Designing a small helical binder for RelE

The site on this target, the addiction module toxin RelE from Clostridia, mixes oily side chains with polar and charged groups across helix and strand. The chemical problem is to cover the oily surface without leaving polar groups buried and unpartnered. The structures and outcomes here are computed estimates, and none has been measured.

Target sequence: MSYQINFVPEALNDIKKLDHSIHPQIFKGIQKVSQNPVSIYQGGYGKPLGNKDGANLTGLFKIKFRGIGIRVVYSIEEHNGIMNIIIVSVRADNQVYQEAASRRTKHGL

Starting binder, 64 residues: DEEEEVREGLLFLLKIILSQIAQIIRRSRERGEPLTEKERRQIKSNMEIAKEVIKELKELEESQ

The two are predicted to dock like this:
Amino acid sequence: MSYQINFVPEALNDIKKLDHSIHPQIFKGIQKVSQNPVSIYQGGYGKPLGNKDGANLTGLFKIKFRGIGIRVVYSIEEHNGIMNIIIVSVRADNQVYQEAASRRTKHGL
Amino acid sequence: DEEEEVREGLLFLLKIILSQIAQIIRRSRERGEPLTEKERRQIKSNMEIAKEVIKELKELEESQ
């Protein structure tokens, strides 16, 4: 069941700041996950984030692009079939996860 | 060609932004209802980023 992909504005800016040659690879990976972005525990591609380093990350998922060192954090709206891309980063530390939680709250995701 | 890679990346990003705007409009049409306030804000935000991308594309061409 394919979900519609939506990038929050900050995630579009994240991508714009990255090396432009890798944009298609990031999108292709996101597109693949969008075909079934629910939790791997429900049979999907989604790797859930738990609460980490004081941030509430329940309901958020990650995609790792190991070959290019990129991490993507997303949420889903199952009732609407929407996959929301919240952050795209070369980092996978507490600051990135705190920022993802902040962006999620800002956009009601 | 670094310049060509930058242009291709910016064009790809612009395609994503315009696709998102089109999807919002399509969903409104499928509902048979006007755009919601949230949808209008989403379109505005996407348009602002698209304008920045277009400006960067113009600057790239003018540097040639």

Every substitution is in the binder, whose first and second helices face the site. Each candidate is made from, and compared with, the parent, meaning the best design so far.

1. Q: Is the F12V/I49R/E52R variant predicted to bind the target worse? A: Yes, far worse. In the parent, F12 lies against target H23, P24 and F27, I49 covers target P9 and L12, and E52 grazes target N13 and K16. The candidate has no reliable pose. Arginine may suit neither the oily patch nor the neighbouring lysine, but the substitutions cannot be separated.

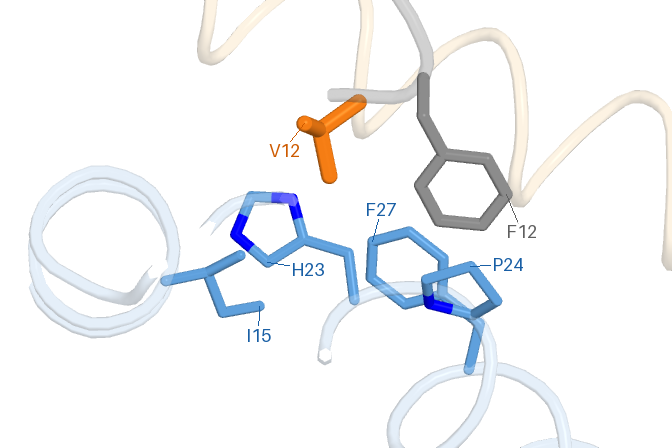
F12V near target H23, P24 and F27, with the old side chain gray, the new one orange and target residues blue. Throughout, dashed lines are the polar contacts of just the one model drawn; some don't hold up in repeat predictions, and the text doesn't count them.

2. Q: True or false: V6L/L13T/E56Y would boost predicted affinity. A: False; it goes down. The parent's V6 rests on target H20, while L13 packs against target K16 and E56 forms a salt bridge with it. No dependable pose emerges, but shortening L13 and removing the charge of E56 could both loosen the hold on that lysine.

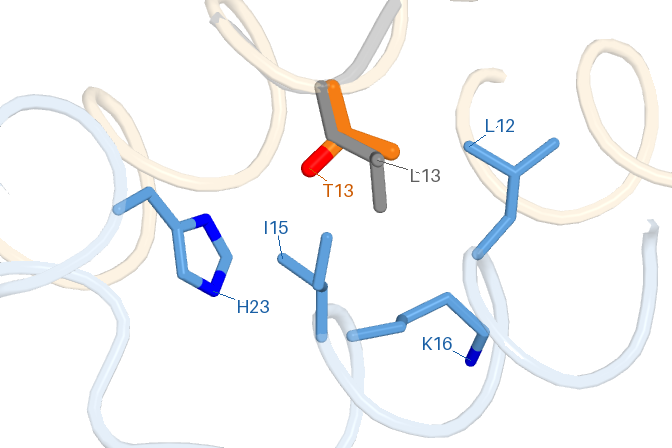
L13T laid onto the parent's pose, near target L12, I15, K16 and H23.

3. Q: For Q20A/R27H/E56Y, which way does predicted binding move? A: Downward. The parent's Q20 hydrogen-bonds to the backbone of target F7, R27 hydrogen-bonds to target Q4, and E56 pairs with target K16. Alanine cannot make that backbone bond, nor tyrosine a salt bridge. These are plausible costs, though the candidate's placement is uncertain.

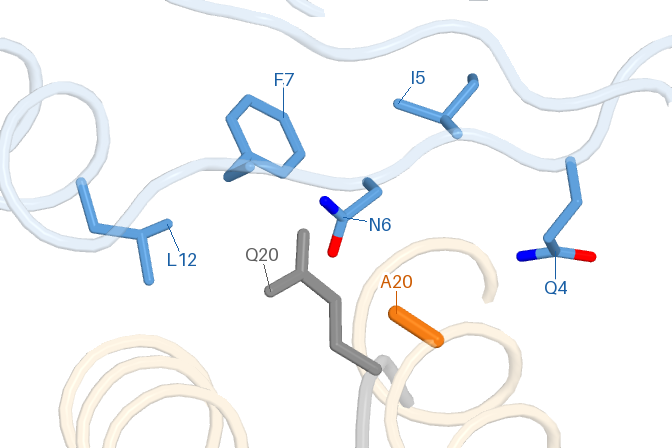
Q20A near target Q4, I5, N6 and F7.

4. Q: Is V6E/I16A/I17T expected to be deleterious to binding? A: Yes, severely. On the parent's first helix, V6 touches target H20, I16 sits against target F7 and F27, and I17 meets target L12. The candidate finds no convincing pose. Alanine may leave the aromatic rings poorly covered, although the other substitutions could contribute.

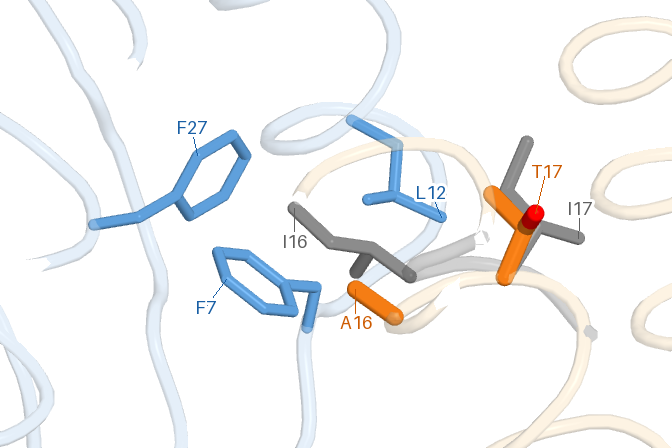
I16A and I17T near target F7, L12 and F27.

5. Q: Does E5H/L13I/E56L make the modelled association less stable? A: Yes, much less. The parent's E5 only brushes target H20 and S21, whereas L13 and E56 both engage target K16. With no trustworthy pose, the cause is a guess: leucine cannot pair with a charge, and isoleucine, branching nearer the backbone, may fit position 13 poorly.

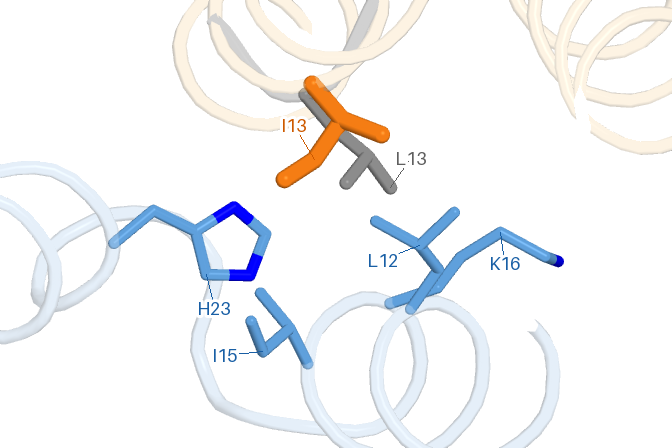
L13I laid onto the parent's pose, near target L12, I15, K16 and H23.

6. Q: Does V6E/K44R/N46W strengthen the binder's predicted hold? A: No, it gets far weaker, and the pose is unresolved. In the parent, V6 contacts target H20, K44 has no consistent partner, and N46 just reaches target L12. Tryptophan might be too large there, or glutamate unwelcome at position 6; the old contacts do not decide it.

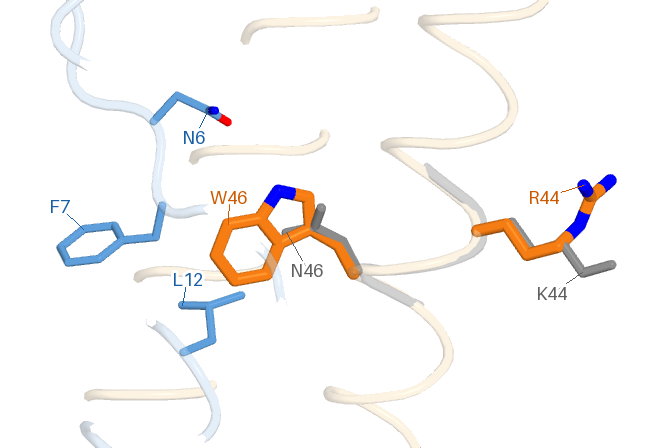
N46W and K44R laid onto the parent's pose, near target N6, F7 and L12.

7. Q: Is L10Y/I16V/R27E expected to bind worse? A: Yes, worse. The parent sets L10 against target H20, I16 against target F7 and F27, and R27 by target Q4. The candidate cannot be placed reliably. Valine may reach the rings less well, but the bulkier tyrosine and the charge reversal are also suspects.

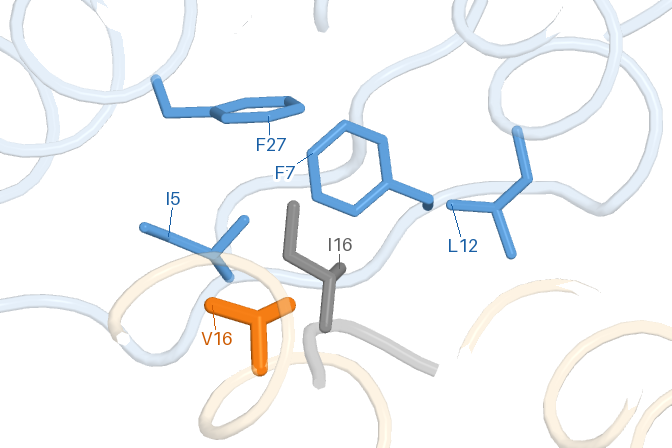
I16V near target I5, F7, L12 and F27.

8. Q: True or false: F12R/L13A/Q20N would raise computed affinity. A: False; it falls sharply, with no credible pose. Arginine puts a charge where F12 meets target H23, P24 and F27, and alanine removes most of the side chain touching target K16. Asparagine keeps the amide of Q20 but may be too short to reach the backbone of target F7.

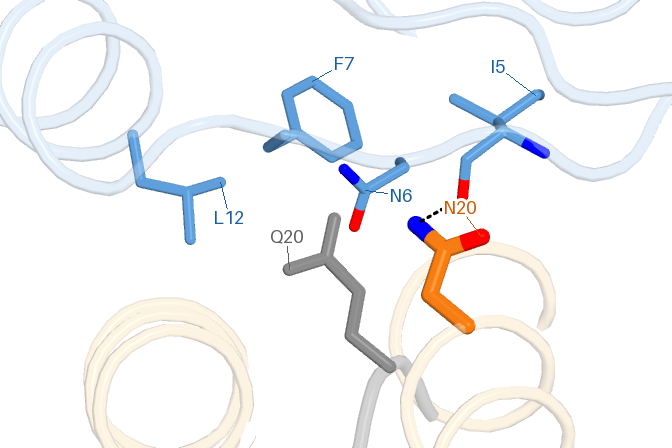
Q20N near target I5, N6, F7 and L12.

9. Q: For F12V/Q23N/N46F, what is the direction of any predicted change in binding? A: Upward, by a large margin. Where N46 scarcely reached target L12, F46 packs against target V8, P9 and L12, a nonpolar patch well suited to a phenyl ring. V12 keeps target F27 but gives up H23 and P24; binder L13 now reaches target H23 and F27, and I16 reaches target L12. N23 has only slight contact with target Q4, R27 loses its bond to it, and I49 leaves target L12. Better nonpolar packing probably outweighs these losses, though no substitution earns sole credit, and F12V also appeared in candidate 1. This becomes the parent.

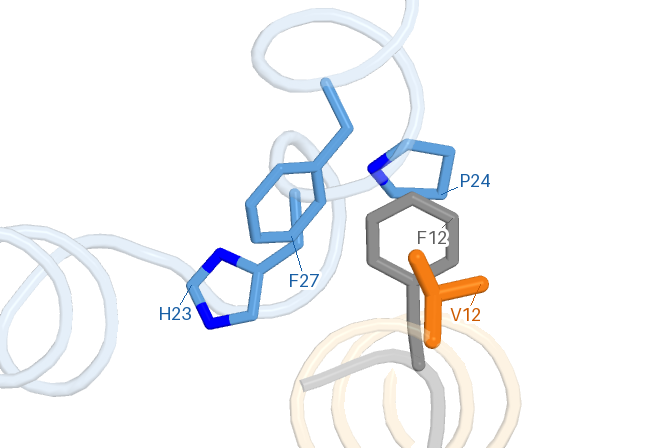
F12V near target H23, P24 and F27.

10. Q: Is V6M/V12L/Q20M deleterious to predicted binding? A: Yes, strongly. In the parent, V6 touches target H20, V12 touches target F27, and Q20 lies along target N6 and F7. Methionine cannot reproduce glutamine's hydrogen bond to the F7 backbone, and leucine may disturb the packing at position 12. Neither idea can be checked, since the pose is unsettled.

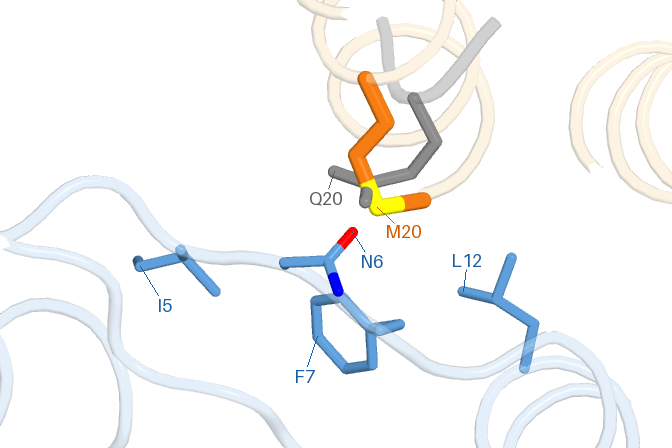
Q20M near target I5, N6, F7 and L12.

11. Q: Does I17T/N23S/E52Y make the association less stable in the model? A: Yes, considerably. E52 packs against target K16 and forms a salt bridge with it; Y52 rests on target H20 instead. T17 lets go of target L12, and the contacts of L13 with target H23, I49 with target P9 and V53 with target K16 disappear. S23 gains a hydrogen bond to target Q4 and I49 regains target L12, apparently too little to compensate.

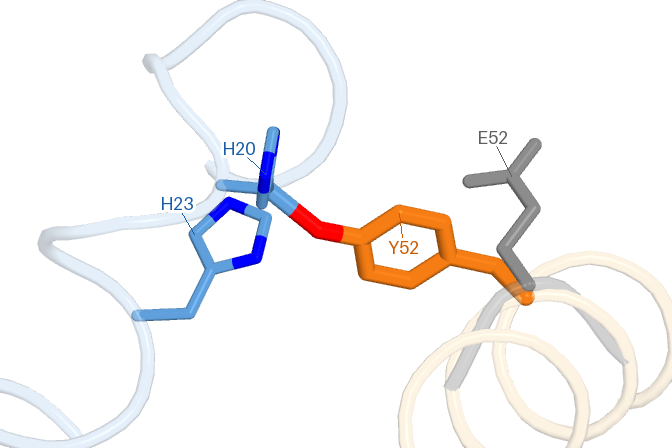
E52Y with the parent laid onto the new pose, near target H20 and H23.

12. Q: Is L13Y/I17L/V53W predicted to strengthen the binder's grip? A: No, it weakens greatly. The parent's L13 fits among target K16, H23 and F27, with I17 on target L12 and V53 on target K16. Large rings at positions 13 and 53 could crowd the lysine from both helices, though there is no firm pose to confirm it.

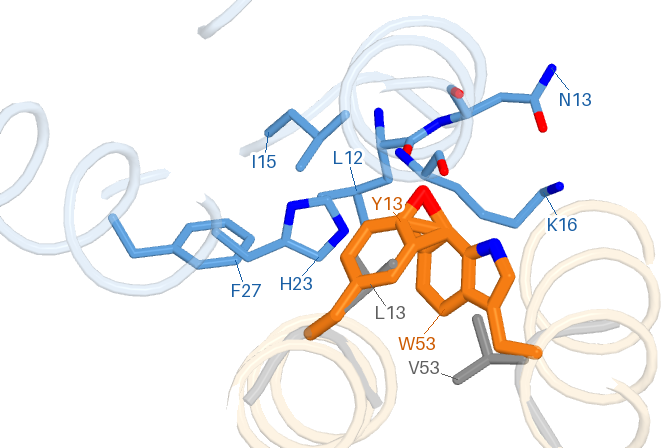
L13Y and V53W laid onto the parent's pose, near target K16, H23 and F27.

13. Q: Is E8H/I17T/K38Y going to bind worse, as modelled? A: No, better. E8 had no lasting contact, whereas H8 settles against target P24, a ring-on-proline arrangement that is often favorable. Y38 hydrogen-bonds to target H107, whose backbone K38 had bonded. T17 keeps the contact with target L12, so threonine can be accommodated here despite candidates 4 and 11. Binder Q42 gains target P9, while I16 loses target L12. The added proline contacts may explain the gain. All three substitutions carry forward into the new parent.

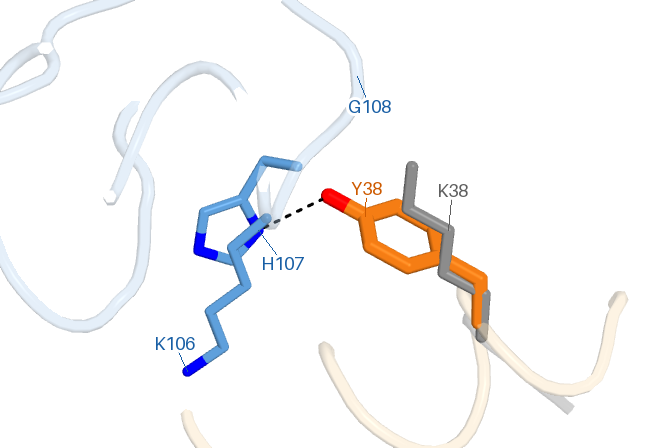
K38Y near target K106, H107 and G108.

14. Q: True or false: I16A/Q20A/E59R would improve predicted affinity. A: False; it drops steeply. A16 retains target F27 but loses F7, and A20 loses both the packing and the backbone bond at target F7. Position 59 stays out of contact. The pose shifts, separating T17 from target L12, I49 from target P9 and E56 from target H20. This suggests that I16 and Q20 together anchor the first helix.

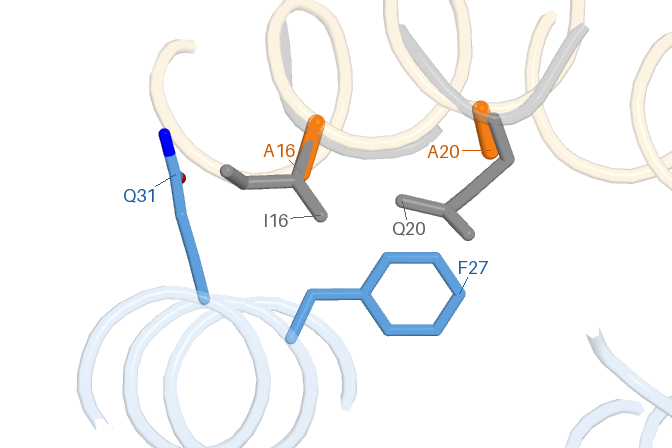
I16A and Q20A with the parent laid onto the new pose, near target F27 and Q31.

15. Q: For K15A/Q42L/K58R, in which direction does computed binding change? A: Neither; it is about level. Binder positions 15 and 58 have no persistent target contact before or after. L42 lies against target P9 as Q42 did, so the amide seems dispensable there. The parent is kept.

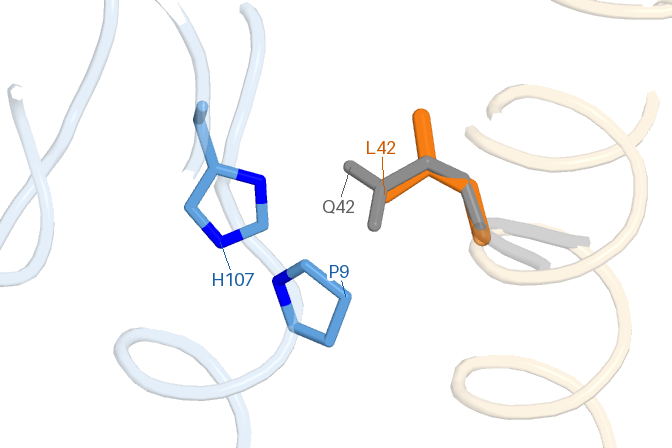
Q42L near target P9 and H107.

16. Q: Is E3I/V6D/L11K predicted to be deleterious? A: No, it is roughly neutral. Binder positions 3 and 11 remain clear of the target. D6 keeps valine's contact with target H20 but comes close to the like charge of target D19; water may soften that repulsion. The parent is unchanged.

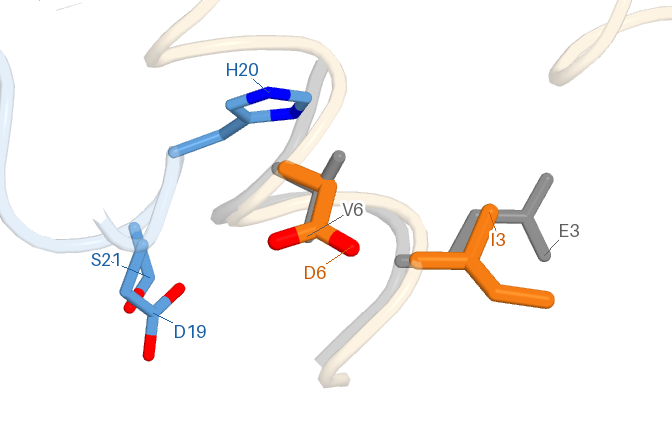
V6D and E3I near target D19, H20 and S21.

17. Q: Does L13T/T17L/Q42M destabilize the predicted association? A: Yes, greatly, leaving no clear pose. The parent's L13 spans target K16, H23 and F27, T17 meets target L12, and Q42 meets target P9. Threonine probably fills the space at 13 poorly, in keeping with candidate 2. However, leucine at 17 also featured in candidate 12 and may share the blame.

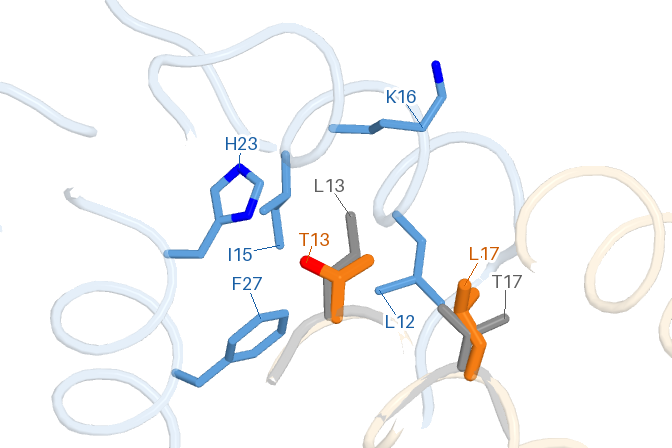
L13T and T17L laid onto the parent's pose, near target L12, K16, H23 and F27.

18. Q: Does Q20F/Y38H/E52P strengthen the modelled hold on the target? A: No, it gets weaker. The binder adopts a different pose, with F20 against target I5, F7, F27 and Q31 but without the backbone hydrogen bond. H38 bonds to target N6, where Y38 bonded to target H107. P52 loses the packing and salt bridge with target K16, and proline may also distort the second helix. The extra nonpolar contact seems not to repay these costs.

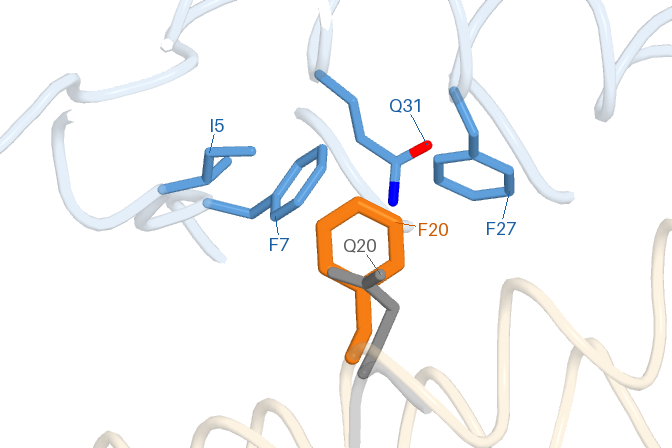
Q20F with the parent laid onto the new pose, near target I5, F7, F27 and Q31.

The best design overall is candidate 13, which carries E8H/F12V/I17T/Q23N/K38Y/N46F. It is predicted to bind far better than the start, and its interface is modelled with confidence.

Final sequence: DEEEEVRHGLLVLLKITLSQIANIIRRSRERGEPLTEYERRQIKSFMEIAKEVIKELKELEESQ

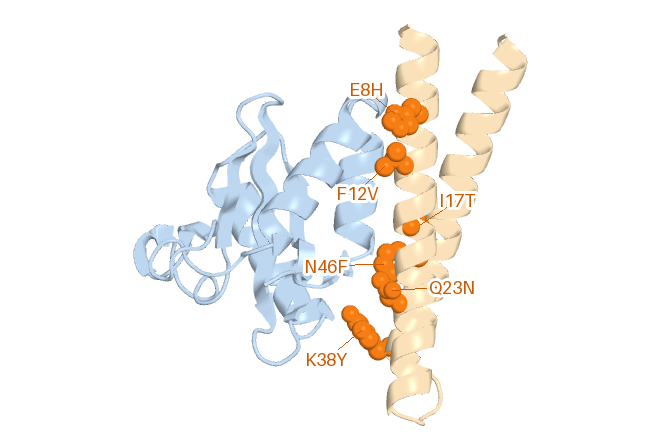
The final complex, with the target pale blue, the binder pale orange and side chains that differ from the start as orange spheres.

What does this target want from a binder? The predictions favor moderately sized nonpolar side chains on the first helix: V12, L13 and I16 around target F27, with I16 also covering target F7. Beside them they favor Q20, whose amide reaches the F7 backbone. On the second helix they favor F46 over target V8, P9 and L12, with I49 also on P9, and the acidic E52 and E56 paired with target K16. H8 against target P24 and Y38 bonded to target H107 are promising additions at the edges. Binder positions 3, 6, 11, 15, 42 and 58 tolerate at least some change.

The predictions argue against shrinking I16, replacing L13 or Q20, removing the acids near target K16, or placing tryptophan at 46 or 53. Since substitutions always come in groups, these preferences are inferences from combinations.